User: The target is a DUF3293 domain-containing protein from Corallococcus.

Target sequence: MRDARRTTLHAAFKATGYVVRPHPLVGGRKHVLRVDALHPDLDAALAAHGFTTWAFLTAWNPRAHSRPLRTNARLQRRLLTLLEAQGHPSVSAVGVAEDRRWFEESLFVPGLSRDEALRMGHLFDQEAVLWGAVGGAAELVMCREPARS

Starting nanobody: EVQLVESGGGLVQPGGSLRLSCAASGRTFSDYTMGWYRQAPGKGRELVAGINWSGDIAGYADSVKGRFTISRDNAKNTLYLQMNSLRPEDTAVYYCAFGYTGRHLDDPDAWDYWGQGTLVTVSS

Structure prediction before any mutation:
């Protein structure tokens, strides 16, 4: 059973800092997001642009197995191209471990619905995505389990 | 194909400074995290520092924090390690690493490419 690996990944995701780099759509400043936290400054910036939801996602390392850089770069470009084709803006982002000895290039996507974020996570074989409603806490959404209603 | 060439090693007294460089040839640096590692005689290769492609995030081994600074110049395709307050235990072959795969930096499998190394000897 893969429960121990999944528990370890979940703990790692909860310990991660999800860094959104400065951009006009997020108020021109950096934000650091955490699972289960509220982010009032980000919420205000997003609301000012009319967004009601957001997602933080990556195409790197499908199934949480490392891949060569060239593969990860190609996957991330495919994610960006797909988001652009669907009309979704994106902001450069990076996941950073607490000890700062792990980084993962990512995208912050204002306006992405929870279902859209899950579909992207499934399409790129991700273990989880981070999602939130403006005004709500950031939610770690697991992609490899069906959602529990 | 990427080739990495380290330089700047040499003999230095305790308390001294050195600056290591790693020049990359081949394809562009964009979207690449890079790192410095070292290997003392008879020991395994260990992390010194890593830096993401934009240079805004760096991580360090505890043994070098406050003494070493990793930096990069993307226009020159060059990675740097400024080493201050050098100690005899810093004596090692220093390697640069390229092609970060997203594993923890302590894992030697985190990298696609390695340089050939430059020797730093800290001795009176």
């Amino acid at each position: 059973m893969r429960d121990a690996r999944r528990t370890t990944l979940h703990a790692a995701f909860k310990a991660t800092g999800y860094v959104v780099r400065p951009h006009p759509l997020v108020g021109g400043r950096k934000h650091v997001l955490r699972v289960d936290a509220l982010h009032p400054d980000l919420d205000a910036a997003l609301a000012a642009h009319g967004f009601t939801t957001w997602a933080f996602l990556t195409a790197w390392n499908p199934r949480a197995h490392s891949r060569p850089l060239r593969t990860n770069a190609r996957l991330q470009r495919r994610l960006l191209t797909l988001l652009e084709a669907q009309g979704h803006p994106s902001v450069s982002a990076v996941g950073v471990a607490e000890d700062r000895r792990w980084f993962e290039e990512s995208l912050f996507v204002p306006g992405l619905s929870r279902d859209e974020a899950l579909r992207m996570g499934h399409l790129f074989d991700q273990e989880a995505v981070l999602w939130g409603a403006v005004g709500g806490a950031a939610e770690l959404v697991m992609c490899r389990e069906p959602a529990r209603s | 194909e990427v080739q990495l060439v380290e330089s700047g090693g040499g003999l230095v007294q305790p308390g001294g400074s050195l600056r290591l460089s790693c020049a990359a040839s081949g394809r562009t640096f964009s979207d690449y995290t890079m790192g410095w590692y070292r290997q003392a005689p008879g020991k395994g290769r260990e992390l010194v520092a890593g830096i993401n492609w934009s240079g805004d995030i760096a991580g360090y081994a505890d043994s070098v924090k406050g003494r070493f600074t990793i930096s990069r110049d993307n226009a020159k395709n060059t990675l740097y390690l400024q080493m201050n307050s050098l100690r005899p235990e810093d004596t090692a072959v220093y390697y640069c690493a390229f092609g970060y795969t997203g594993r923890h930096l302590d894992d030697p499998d985190a990298w696609d490419y390695w340089g050939q190394g430059t020797l730093v000897t800290v001795s009176s």

All structures and binding outcomes here are predictions, not measurements.

Numbering sequentially along each chain, does R27→I + G50→M + L105→F in the binder damage the interface?

Model: Yes, predicted binding suffers badly. Binder L105 originally lies against target R101 and F103 and shares a backbone hydrogen bond with R101. Binder G50 only grazes target F103, and binder R27 grazes target R70. The mutant cannot be placed reliably on the target. Added bulk near F103 may be responsible, but no mutation is isolated. The starting design remains the template.

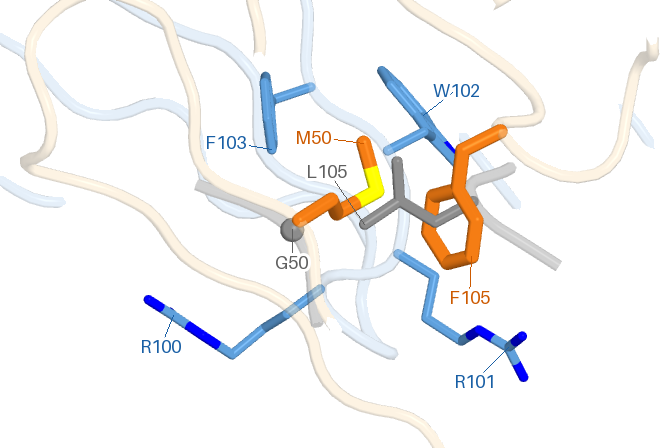
Binder L105→F and G50→M near target R101 and F103, with old side chains gray, new ones orange and target residues blue. These views use one predicted model apiece and draw its polar contacts as dashes; the text goes by what most predictions agree on, which may be fewer bonds.

User: Does N52→D + I57→K + G99→L improve binding?

Model: No, it is a large predicted regression, with no dependable bound structure. In the template, binder I57 covers target V94, V96 and F103, binder N52 also meets F103, and binder G99 has no steady contact. New charges beside this hydrophobic patch might suit it poorly, though the three mutations cannot be separated.

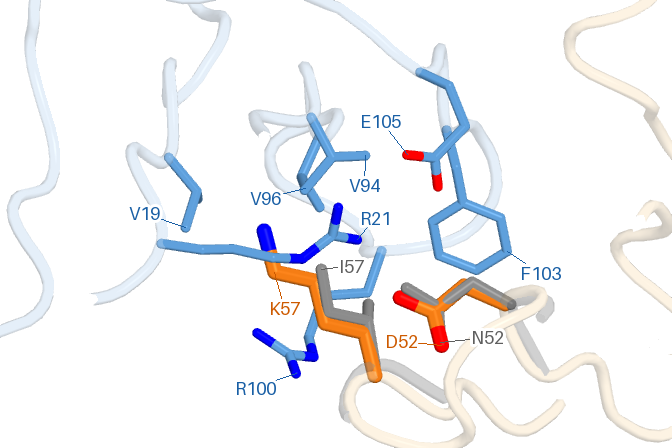
Binder I57→K and N52→D, laid onto the template's pose, near target V94, V96 and F103.

User: Does binding survive D56→K + I57→V + Y100→G + R103→Q intact?

Model: No, it is predicted to weaken sharply, and no convincing complex forms. Binder D56 has a salt bridge to target R21, which lysine would plausibly repel. Valine shortens binder I57 over the hydrophobic patch, and glycine removes the Y100 side chain that hydrogen-bonds to the target F103 backbone. Binder R103 only brushes target S66 and W102. Any of these mutations could contribute.

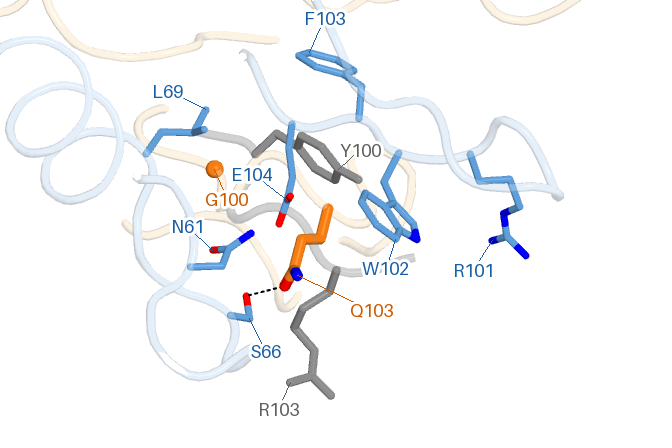
Binder R103→Q and Y100→G near target S66, W102 and F103.

User: Characterise the binding outcome of L105→S.

Model: Severely impaired binding is predicted, with no reliable placement. Serine could still offer the backbone hydrogen bond to target R101, but it is too small and polar to replace leucine against R101 and F103. This suggests that the side chain's packing matters.

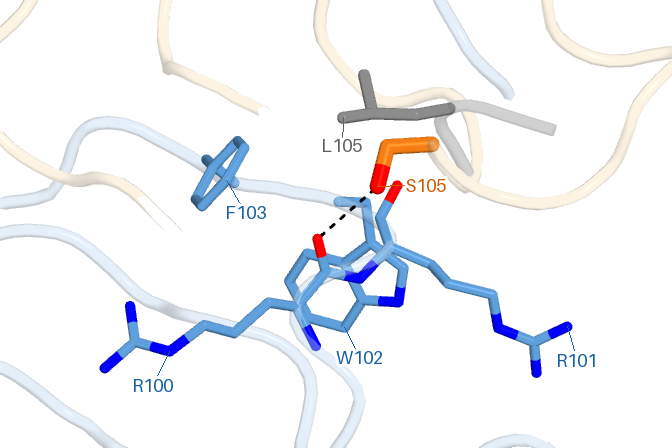
Binder L105→S beside target R101 and F103.

User: Can you tell me whether A58→Y harms the interface?

Model: Yes, computed binding suffers greatly. Binder A58 hydrogen-bonds to target R100 through its backbone, which tyrosine could also do. The mutant has no trustworthy bound structure, so the contacts leave the loss unexplained.

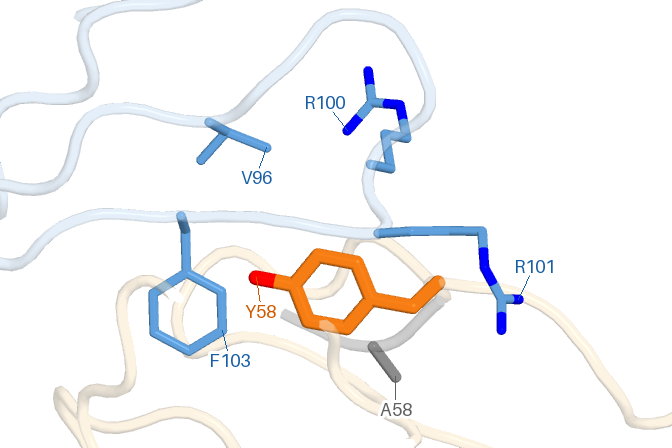
Binder A58→Y near target V96, R100 and R101.

User: Is the S54→D mutant an improvement?

Model: Yes, a large predicted improvement. Binder S54 hardly reaches target R21, whereas aspartate rests against it and forms a salt bridge, joining binder D56. Binder H104 also gains contact with target W102.

The extra charge pairing seems to outweigh both the nearby negative charge of target E105 and the loss of binder contacts from Y32 to target L69, D62 to target R101 and G102 to target W102. This mutant becomes the template.

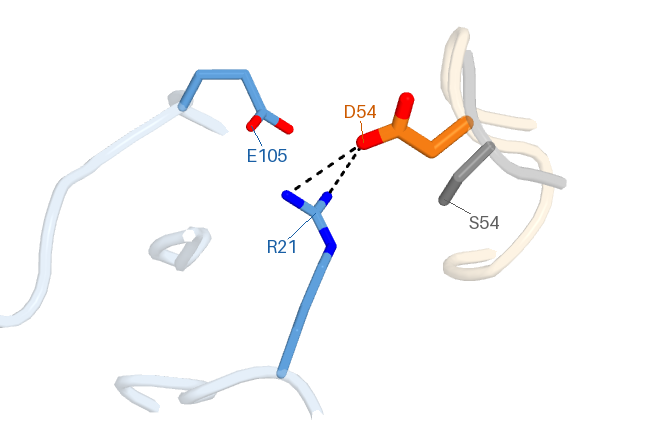
Binder S54→D near target R21 and E105.

User: Does binding hold up under R103→N?

Model: No, it weakens greatly in the prediction. Binder R103 only skims target S66 and W102, while asparagine packs and hydrogen-bonds with S66. Elsewhere, binder W53 gains contacts with target R21 and E105, binder I57 trades target V94 for V19, and binder H104 leaves target W102. These mixed changes do not explain so large a loss. The template keeps R103.

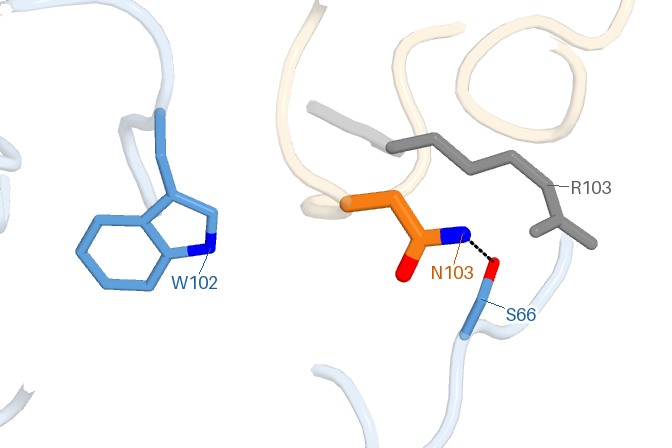
Binder R103→N beside target S66 and W102.

User: How would you characterise M34→T + I57→E + T101→E?

Model: Improved binding is predicted. Binder E57 gives up isoleucine's contact with target V94, but still lies on V96 and F103 and adds salt bridges to K30 and R100. Glutamate suits a hydrophobic patch with a basic rim, since its carbon stem can pack while its tip pairs with the charges.

Binder E101 turns threonine's faint contacts into packing on target S66, R67 and P68, with a hydrogen bond to S66. Binder position 34 has no steady contact either way. No single mutation can take the credit, and all three enter the template.

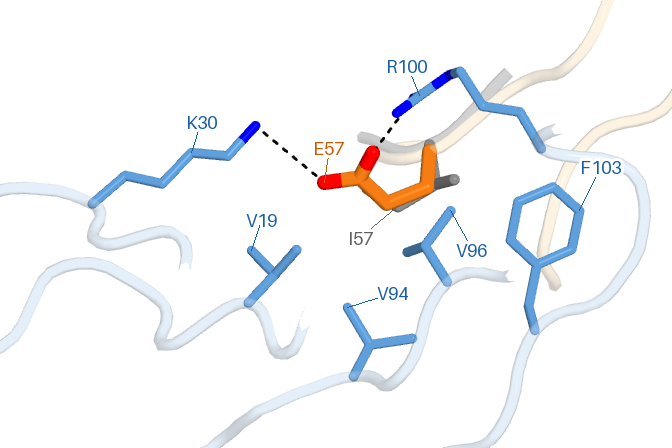
Binder I57→E among target K30, V94, V96, R100 and F103.

User: Does D54→S + E57→I + H104→S damage the interface?

Model: Yes, modelled binding suffers heavily. The two reversions remove their salt bridges to target R21, K30 and R100, although isoleucine regains V94. Serine at binder 104 loses histidine's hydrogen bond to target D99 and most of its contact with R101 and W102. Losing these polar anchors together probably explains the drop, and the template stands.

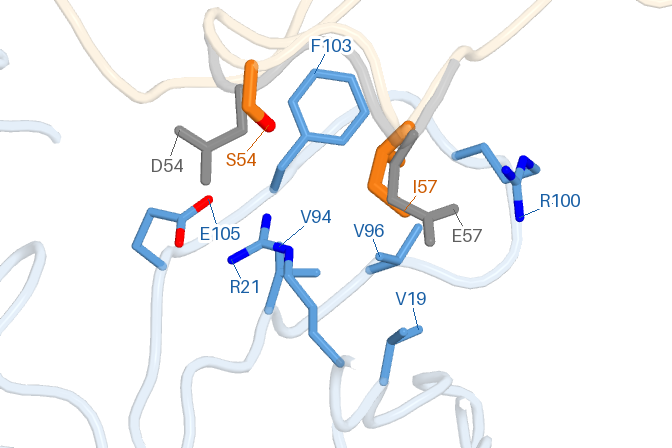
Binder E57→I and D54→S near target R21, V94, V96 and R100.

User: Does N52→L + D56→F + G59→D + L105→F represent an improvement?

Model: No, a major regression is predicted, without a credible complex. Phenylalanine cannot keep binder D56's salt bridge to target R21. Binder G59 and L105 pair backbone to backbone with target R100 and R101 respectively, and binder N52 rests on target F103. Larger side chains might disturb this close fit, but the individual effects are unknown.

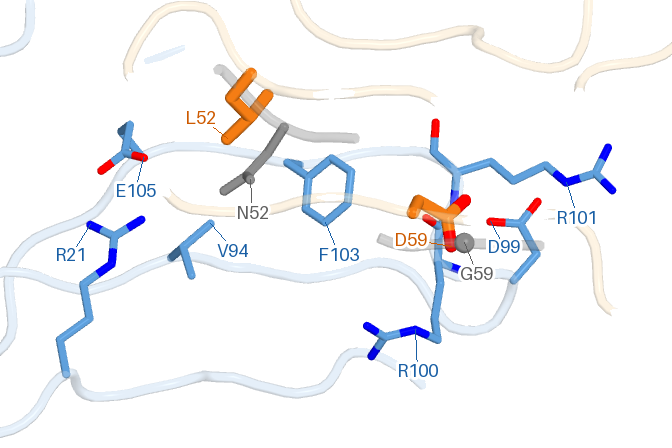
Binder N52→L and G59→D near target R100, R101 and F103.

User: Does binding come through D56→Q intact?

Model: No, it is expected to weaken. Glutamine still touches target R21 but cannot form aspartate's salt bridge. Binder D54 also stops packing against R21, and binder E57 loses its bridge to target K30 while gaining contact with V94. The negative charge appears to matter, and D56 stays.

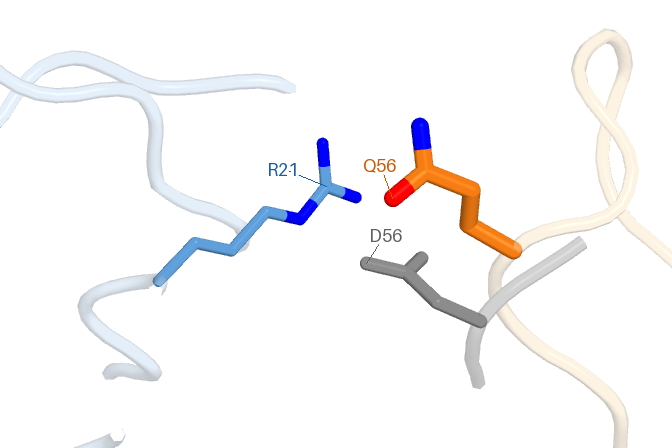
Binder D56→Q beside target R21.

User: Describe the binding outcome of T28→I + N52→S + W53→Y.

Model: Predicted binding is strongly impaired. Yet binder position 52 still meets target F103, position 53 still lies against target W60 and E105, and position 28 has no steady contact before or after. The contacts do not account for the result, and the template is unchanged.

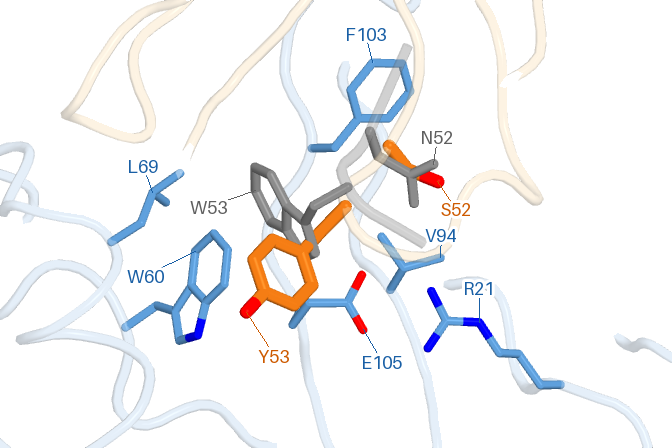
Binder W53→Y and N52→S near target W60, F103 and E105.

User: Would R27→P + W53→K + A58→Y + Y100→A harm the interface?

Model: No, it is predicted to benefit binding. Binder K53 gives up tryptophan's contact with target W60 but forms a salt bridge with target E105. Proline removes binder R27's positive charge from beside target R70. Binder A100 packs against target L69, where Y100 has a backbone hydrogen bond, and binder Y58 keeps the backbone bond to target R100.

Better charge matching is a plausible cause, though none of the four is isolated here. A58→Y, harmful alone in the starting design, is at least tolerated in this setting. All four join the template.

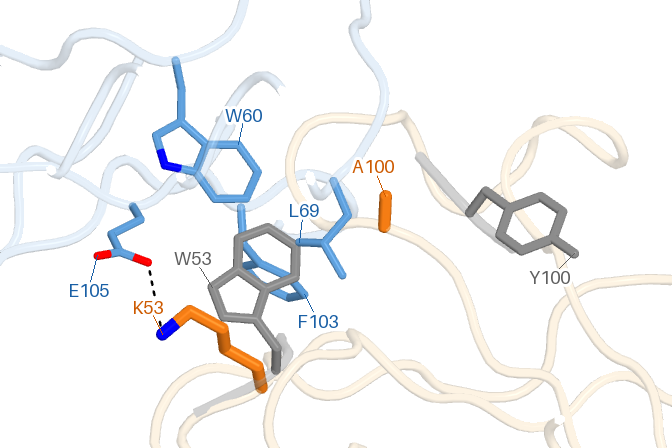
Binder W53→K and Y100→A near target W60, L69 and E105.

User: Is L105→M an improvement?

Model: No, predicted binding is about the same. Methionine keeps leucine's backbone bond to target R101 and its packing on R101 and F103, as a flexible hydrophobic side chain of similar size might. Binder Y60, R103 and D106 each lose a contact, at little apparent cost. The template retains leucine.

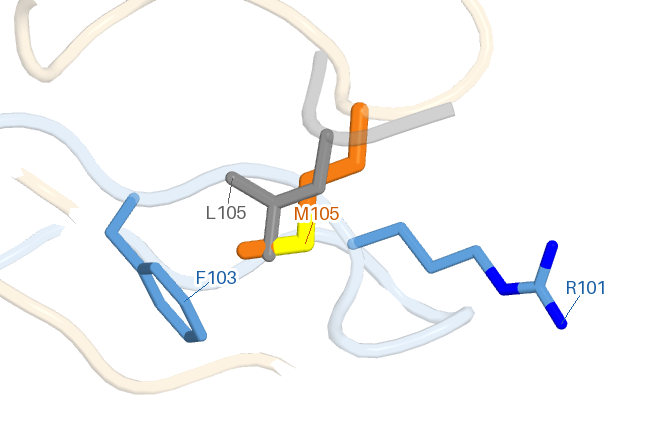
Binder L105→M beside target R101 and F103.

User: Does binding survive E57→I + Y58→T + E101→T + H104→N intact?

Model: No, computed binding weakens. Binder I57 regains target V94 but forfeits the bridges to K30 and R100, and binder N104 loses the hydrogen bond to target D99. Binder T101 still touches target W60 and F103 but loses E104 and a bond to the E105 backbone. Binder T58 keeps its backbone bond, while binder K53's salt bridge disappears. The lost polar contacts probably add up, and the template stays.

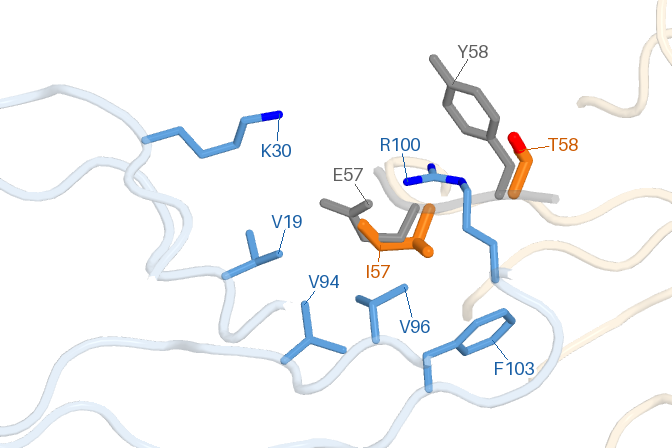
Binder E57→I and Y58→T near target K30, V96, R100 and F103.

User: Which design comes out best overall?

Model: The one carrying R27→P + M34→T + W53→K + S54→D + I57→E + A58→Y + Y100→A + T101→E. Its predicted binding is far better than the starting design's, and its interface is modelled confidently.

Final sequence: EVQLVESGGGLVQPGGSLRLSCAASGPTFSDYTTGWYRQAPGKGRELVAGINKDGDEYGYADSVKGRFTISRDNAKNTLYLQMNSLRPEDTAVYYCAFGAEGRHLDDPDAWDYWGQGTLVTVSS

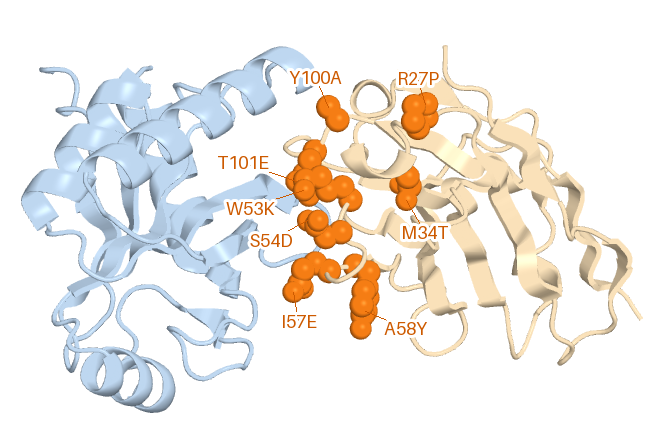
The final complex, with the target pale blue, the binder pale orange and side chains that differ from the start as orange spheres.

User: What does this target want from a binder?

Model: The predictions favor a CDR2 that matches the target's charges: aspartates at binder 54 and 56 for target R21, glutamate at 57 for target K30 and R100, and lysine at 53 for target E105. The evidence is cleanest for 54 and 56, each changed alone.

In CDR3, they favor leucine or methionine at binder 105 against target R101 and F103, and arginine over asparagine at binder 103, for unclear reasons. Combined mutants also support histidine at binder 104 for target D99, and glutamate at binder 101.

They disfavor removing the CDR2 acids or putting a small polar residue at binder 105. Less certainly, they argue against replacing binder N52, enlarging binder G50 or G59, or placing phenylalanine at 105.